# Designing a minibinder for a cupin type-2 domain-containing protein

Target sequence: MNFRIAITALGSAALLAWAAPSLADGLGDKITPNFEQNIPNIPGKSLVAVEVDYPPGGTSLPHVHAKSAFIYAYVVSGSIESKVNNGESRIYKAGQSWSEPPGSSHPVSRNASKTKPAKLLAIFVVDTDDKELTTFK

Starting minibinder: QTFEELMQKITNFPKKLREENFADYDDDSDEPYGSPAYKKREAEEQEMMREIIQAFFQFLQEMAEEEKKKKKKKQ

In silico complex, binder last:
């Protein structure tokens, strides 16, 4: 099922009520908004932070980030397997991080454990008027 | 000094923060939902995330101010 992003056309609602549909294997991620502010002395840019919670075995859908979005991702707890663009798939443990250049494709993002949960902090530096932070494919 | 080099400097902060302020944080916990240990862990995670976010926010603002000062000095 291709969940159309028509509901993300709600502008800032995409930041407040991010809700992914049920995933094919019944395991997914939970995305919770954490922080959003315009950067006062960098006109047109905002810092947006979201918390991503993966249940054991949880998987994000393949997605592409907004063309303007630079992303810093930090593993708060557990371990996460991540592949950005055509790079290598890597497993990041708690305390480790990676970055994603603007407009990155994220074909693999999932909990590396089938028995323990994982939590990721994702920080976006993005154009304030770029309301669709991610597009699922 | 490139954006990537500046970001490297700020990203070492989360490691130092974890080692100095959250040394007893158990990142391999499987505590039952709602238990006292679970709530303590959740609170520590929220504080850690808040500190990291604020450090990034402050860093970006400082970088922007440094850029403005460079432009004024290039006269």
């Amino acid at each position: 099922m291709n969940f159309r992003i028509a509901i993300t056309a709600l502008g800032s609602a995409a930041l407040l009520a991010w809700a992914a549909p049920s995933l094919a294997d019944g395991l997914g991620d939970k995305i919770t908004p954490n922080f959003e502010q315009n950067i006062p002395n960098i006109p047109g840019k905002s810092l947006v932070a979201v918390e991503v919670d993966y249940p054991p075995g949880g998987t994000s859908l393949p997605h592409v980030h907004a063309k303007s979005a630079f992303i810093y991702a930090y593993v708060v707890s557990g371990s996460i397997e991540s592949k950005v663009n055509n790079g290598e798939s890597r497993i990041y443990k708690a305390g480790q991080s990676w970055s994603e250049p603007p407009g990155s494709s994220h074909p693999v993002s999932r909990n590396a454990s089938k028995t323990k949960p994982a939590k990721l902090l994702a920080i976006f530096v993005v154009d304030t008027d770029d309301k669709e932070l991610t597009t699922f494919k | 000094q490139t954006f990537e080099e500046l970001m490297q400097k700020i990203t070492n902060f989360p490691k130092k923060l974890r080692e100095e302020n959250f040394a007893d944080y158990d990142d391999d916990s499987d505590e039952p939902y709602g238990s006292p240990a679970y709530k303590k862990r959740e609170a520590e995670e929220q504080e850690m995330m808040r500190e990291i976010i604020q450090a990034f926010f402050q860093f970006l603002q400082e970088m922007a101010e440094e850029e403005k000062k460079k432009k004024k000095k290039k006269q």

All structures here are models, and the effects on binding are computed estimates that no experiment has tested.

## Helix 2 and the loop before it

The mutant D27->A/D30->Q/I53->T outperforms the starting design in silico. In the binder's loop, residue 27 moves from the target's A94 to S77, and Q30 brushes the target's K116. On helix 2, the smaller T53 keeps the target's F35 and A49 but lets go of L121 and I123. Removing two acidic side chains may help, but no single mutation can be credited. All three carry forward.

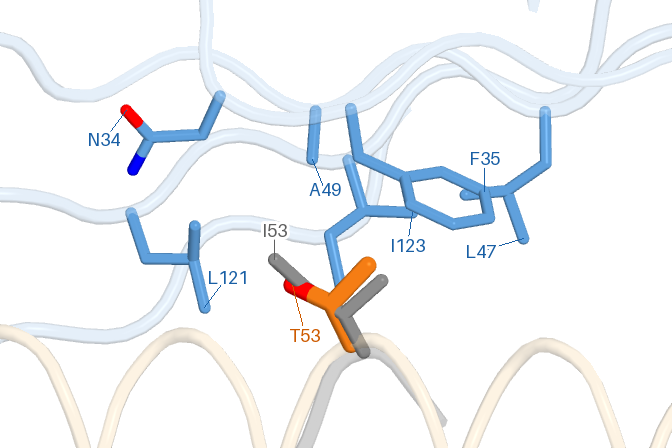
I53->T near target F35, A49, L121 and I123, with the old side chain gray, the new one orange and the target's residues blue. Only one of the repeated predictions is pictured each time, with dashes for its possible hydrogen bonds; a bond that most other predictions lack is treated as absent in the text.

With F3->L/I52->R/F57->T, the modelled interaction gets much weaker than in the best design so far, and no reliable binding arrangement emerges. The binder's F3 previously rested on the target's F70, I52 on Y74 and L121, and F57 on F35, Q37, I39, P40 and L47. Putting a charge and a small polar group on these mostly hydrophobic surfaces is probably costly.

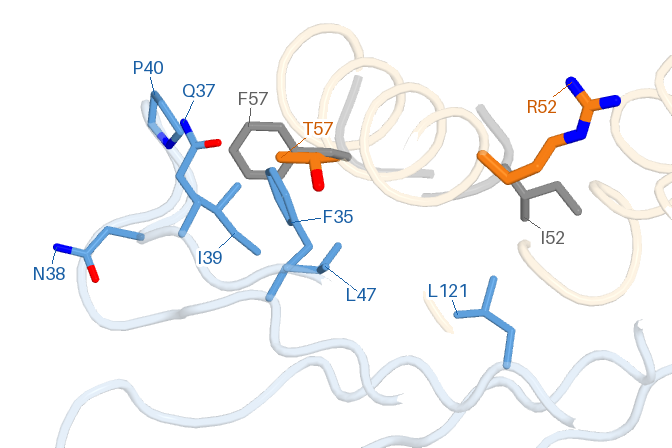
F57->T and I52->R with target F35, I39, P40, L47 and L121.

## Helix 1 and the target's aromatic surface

R18->E/Q61->H underperforms in silico. R18, on helix 1, hydrogen-bonds to the target's Y74 and the backbone of V76, whereas E18 finds no lasting partner, and other helix 1 contacts fade. On helix 2, H61 retains the backbone hydrogen bond to the target's N41 but leaves P40. Replacing a hydrogen-bond donor with an acceptor at 18 is the likelier cause.

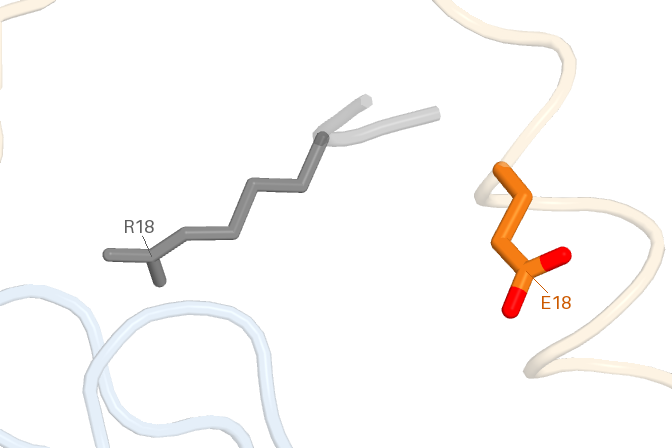
R18->E, with the old binder overlaid on the new pose and no target residue near enough to draw.

P14->K/R18->L underperforms in silico by a wide margin. K14 lies against the target's Y72 and Y74, as proline did. L18 touches Y74 but cannot make arginine's hydrogen bonds. Elsewhere, the binder's Q46 loses its bond to the target's E51, and the binder's E42 nears the like-charged target D53. Either mutation could be responsible.

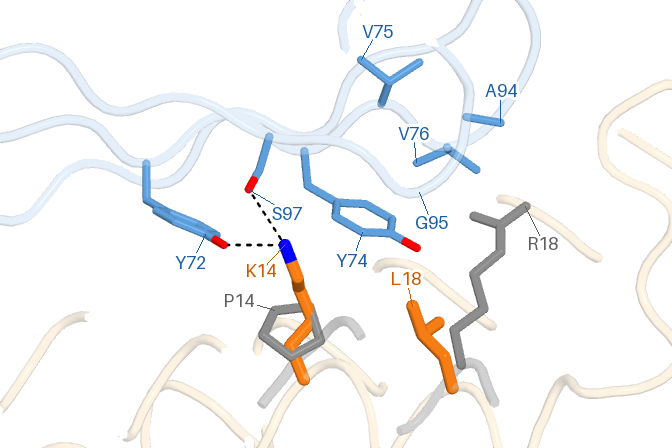
P14->K and R18->L beside target Y72, Y74 and V76.

P14->A alone makes the modelled interaction stronger and is kept. A14 touches only Y74 of the two target tyrosines, while the binder's M7, R18 and L60 gain contacts with the target's Y72, A94 and I39, respectively. Proline lacks the backbone hydrogen a helix needs, so alanine may let helix 1 settle better.

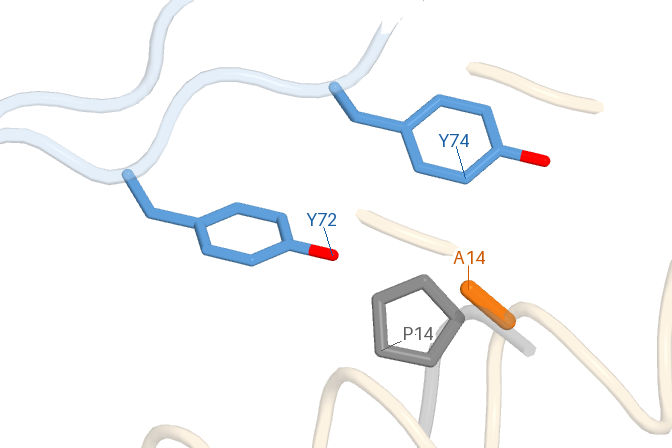
P14->A next to target Y72 and Y74.

## Contacts along both helices

R41->P/F56->H makes the modelled interaction far weaker, leaving no dependable pose. The binder's R41 only grazed the target's S77, but F56 sat among the target's L47, Y72, I123 and V125. Polar histidine probably suits that hydrophobic site poorly, and proline may also distort helix 2.

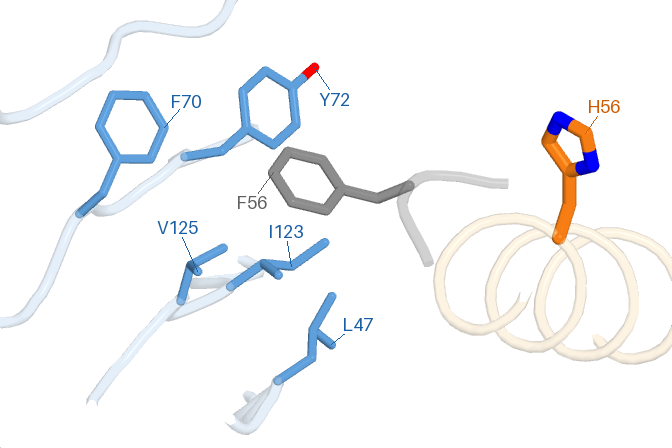
F56->H, overlaid on the earlier design's pose, amid target L47, F70, Y72, I123 and V125.

M48->L underperforms in silico. On helix 2, M48 skims the target's Y74 and V76, and leucine skims only V76. The binder's R18 leaves the target's G95, although new hydrogen bonds appear elsewhere. These small shifts do not clearly explain the result.

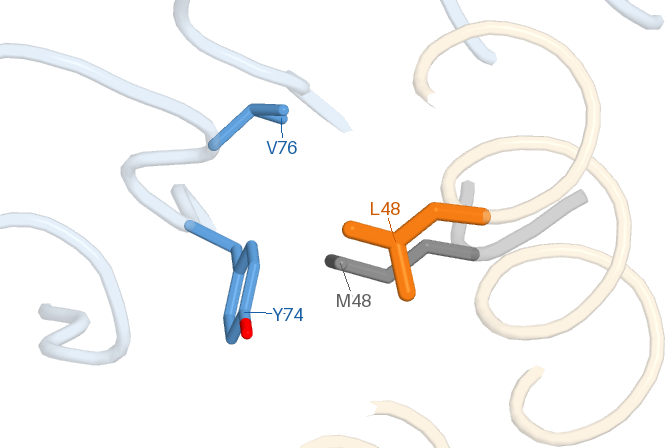
M48->L beside target Y74 and V76.

For K9->S/A27->D/T53->I, the modelled interaction is weaker. Position 9, on helix 1, has no lasting target contact either way. The other mutations restore starting residues: D27 returns to the target's A94, and I53 regains L121 and I123 and adds N34. More contacts evidently need not mean a better prediction, though the responsible mutation is unknown.

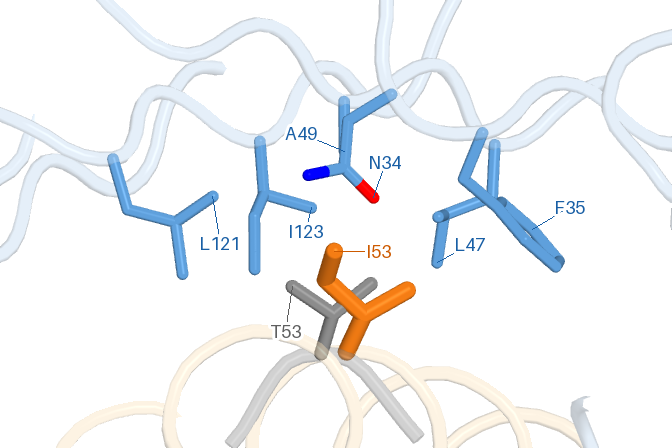
T53->I near target N34, F35, A49, L121 and I123, with the old binder overlaid on the new pose.

F57->L performs about the same in silico, so F57 stays. Leucine holds the target's F35, I39 and L47 but misses Q37 and P40, and the binder's L60 loses the target's I39 and I42. Hydrophobic bulk appears to matter more here than an aromatic ring.

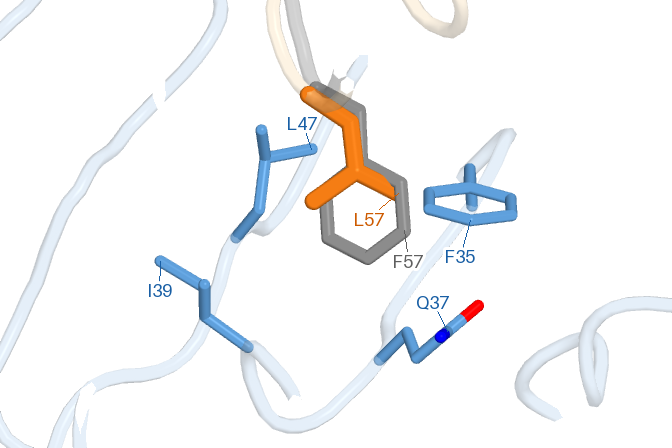
F57->L among target F35, Q37, I39 and L47, with the old binder overlaid on the new pose.

The modelled interaction weakens with R41->T/M49->V. T41 gives up a faint contact with the target's S77. On helix 2, M49 spans the target's E51, V76, K119 and L121, but shorter valine reaches only E51 and L121. The binder's E45 and Q46 also lose their salt bridge to target K119 and hydrogen bond to target E51. Methionine's reach may support this whole patch.

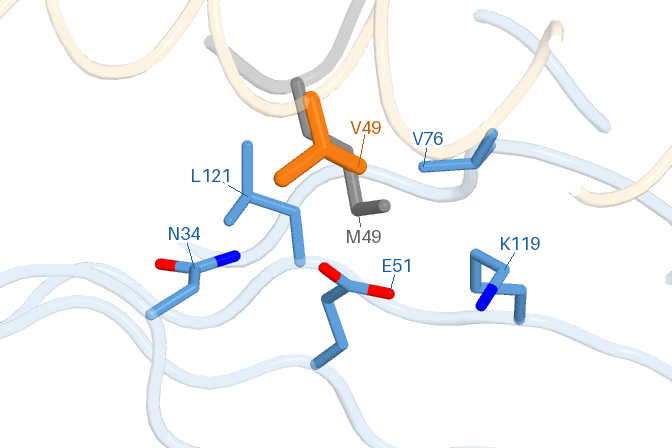
M49->V facing target E51, V76, K119 and L121.

R18->L by itself underperforms heavily in silico. Leucine lies on the target's Y72 and Y74, forfeiting the hydrogen bonds to Y74 and V76 and the contacts with A94 and G95. The binder's M7 and I10 also come off Y72. This suggests that arginine's hydrogen bonds hold helix 1 in place.

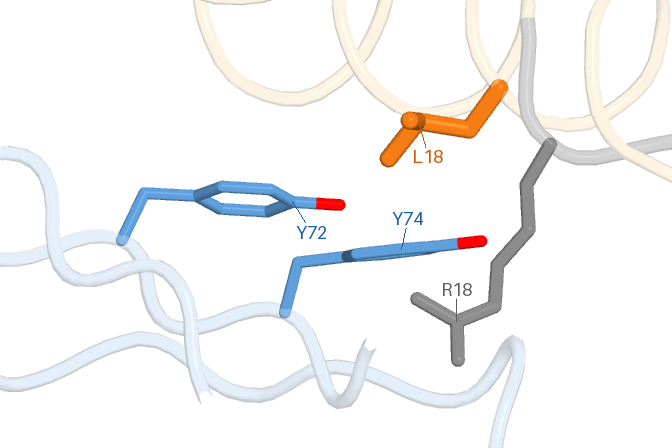
R18->L by target Y72 and Y74, with the old binder overlaid on the new pose.

E42->D gives a weaker modelled interaction. E42, on helix 2, has no persistent target contact. Aspartate forms a salt bridge with the target's K119 but also sits near its acidic E51 and D53. Repulsion may outweigh the new attraction.

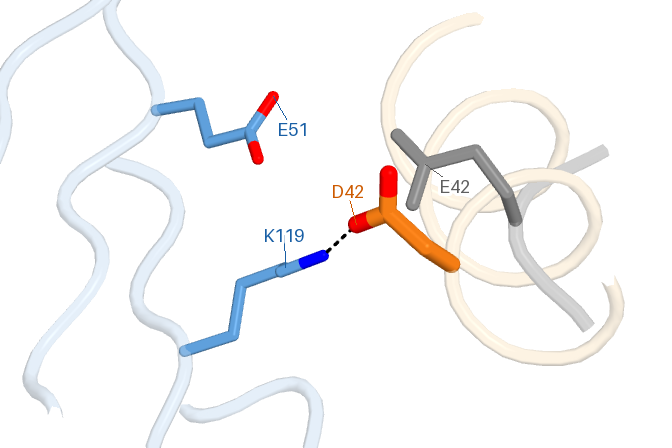
E42->D near target E51 and K119.

## The start of helix 1 and other contacts

M7->A/I10->A outperforms the best design so far in silico, and both alanines are retained. Each still touches the target's Y72, though position 7 gives up F70 and S99, and the binder's R18 leaves the target's A94 and G95. The binder's T11 gains hydrogen bonds to Y72, one involving backbone. Smaller side chains plausibly let the helix sit closer.

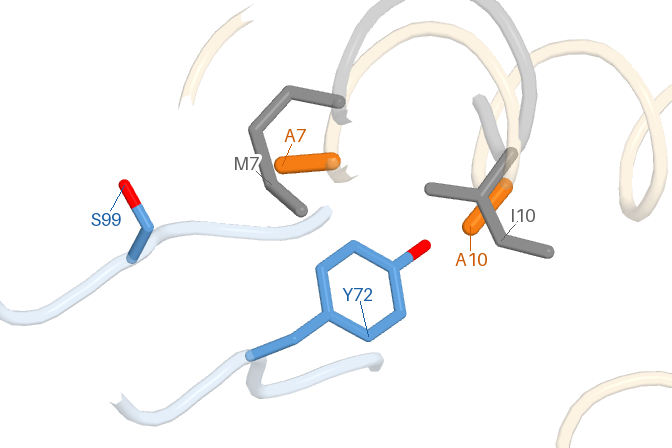
M7->A and I10->A by target Y72 and S99, with the old binder overlaid on the new pose.

F3->Y/A27->D/M48->L weakens the modelled interaction. Y3 keeps phenylalanine's contacts with the target's F70 and V125. D27 trades the target's S77 for glancing contacts with G78 and A94, and L48 remains peripheral. The binder's D28 gains a salt bridge to target K116, while E45 loses its bridge to target K119. M48->L was already unfavorable alone, so it may contribute.

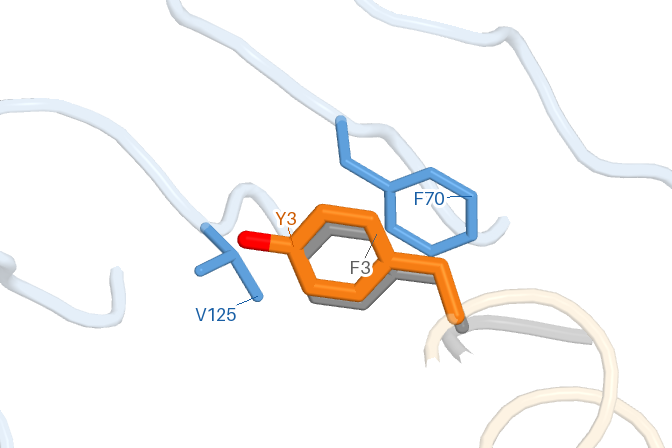
F3->Y against target F70 and V125.

T11->V/D28->N/A64->S underperforms in silico. Valine resembles threonine in shape but has no hydroxyl, and the hydrogen bonds to the target's Y72 and S97 vanish. In the loop, N28 grazes the target's K116 as aspartate did. On helix 2, S64 keeps the target's I42 and adds a hydrogen bond to the backbone of N41. The loss at 11 seems the likeliest explanation.

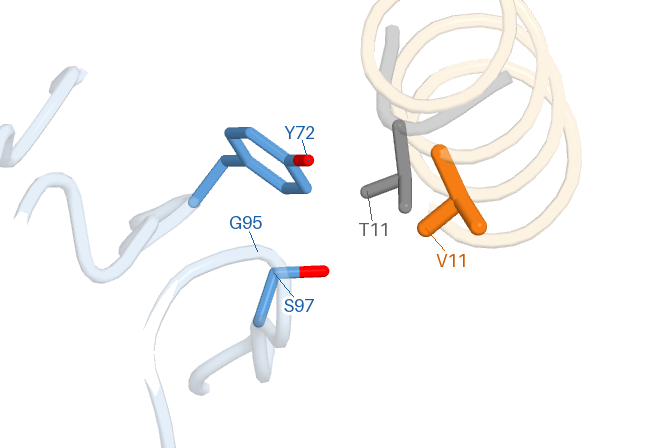
T11->V beside target Y72, G95 and S97.

With A10->M/R18->W/M49->Y, the modelled interaction becomes much weaker. M10 reaches the target's F70 as well as Y72, while the binder's T11 loses its bond to target S97. W18 covers the target's Y74, A94 and G95 without arginine's hydrogen bonds. Y49 keeps the target's E51 and V76 but loses K119 and L121. Losing R18 could explain much of this, and added bulk may also interfere.

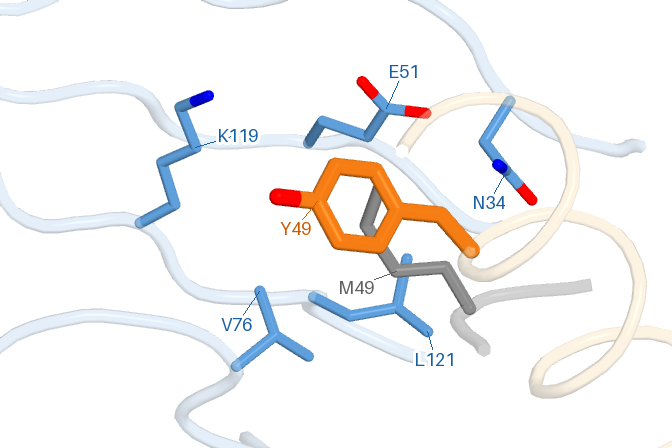
M49->Y facing target E51, V76, K119 and L121.

F3->Y alone leaves the modelled interaction essentially unchanged, and F3 stays. Both rings rest on the target's F70 and V125, so the hydroxyl seems tolerated. The earlier triple mutant containing Y3 therefore probably suffered from its other mutations.

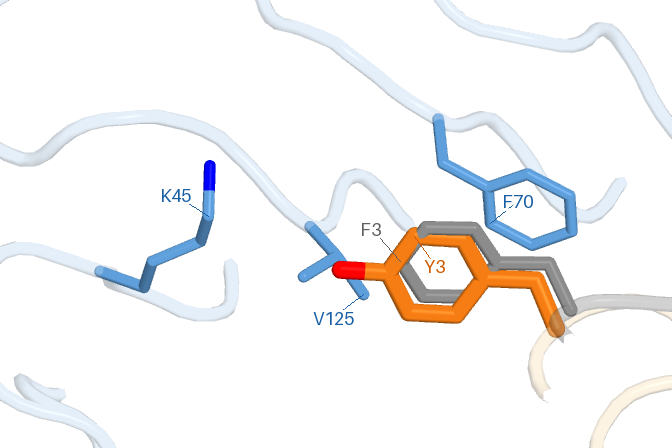
F3->Y with target K45, F70 and V125.

## What the target wants from a binder

The best design overall carries M7->A/I10->A/P14->A/D27->A/D30->Q/I53->T. It far outperforms the starting design in silico, with a confidently predicted interface.

Final minibinder: QTFEELAQKATNFAKKLREENFADYDADSQEPYGSPAYKKREAEEQEMMREITQAFFQFLQEMAEEEKKKKKKKQ

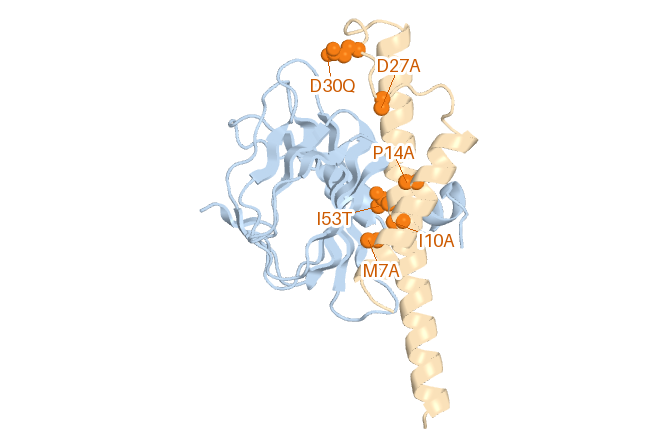
The whole final complex, with the target pale blue, the binder pale orange and the side chains that differ from the start as orange spheres.

On helix 1, the predictions favor small residues at 7, 10 and 14, facing the target's Y72 and Y74, and an aromatic ring at 3 against F70 and V125. Polar anchors complete this face. The binder's T11 bonds to target Y72 and S97, and R18 to target Y74 and V76. Every mutant lacking R18 underperforms in silico.

On helix 2, they favor hydrophobic side chains at 49, 52, 56 and 57, covering the target's surface from V76 and L121 to F35 and I39. Methionine suits 49, and either phenylalanine or leucine serves at 57. The binder's E45 and Q46 supply polar partners for target K119 and E51. T53 and the neutral loop residues A27 and Q30 are favored as a group.

The predictions argue against proline at 14, leucine at 48 and aspartate at 42, beside the target's acidic residues. Less directly, they warn against polar or charged groups at 52, 56 and 57, and against adding bulk simply to make more contacts.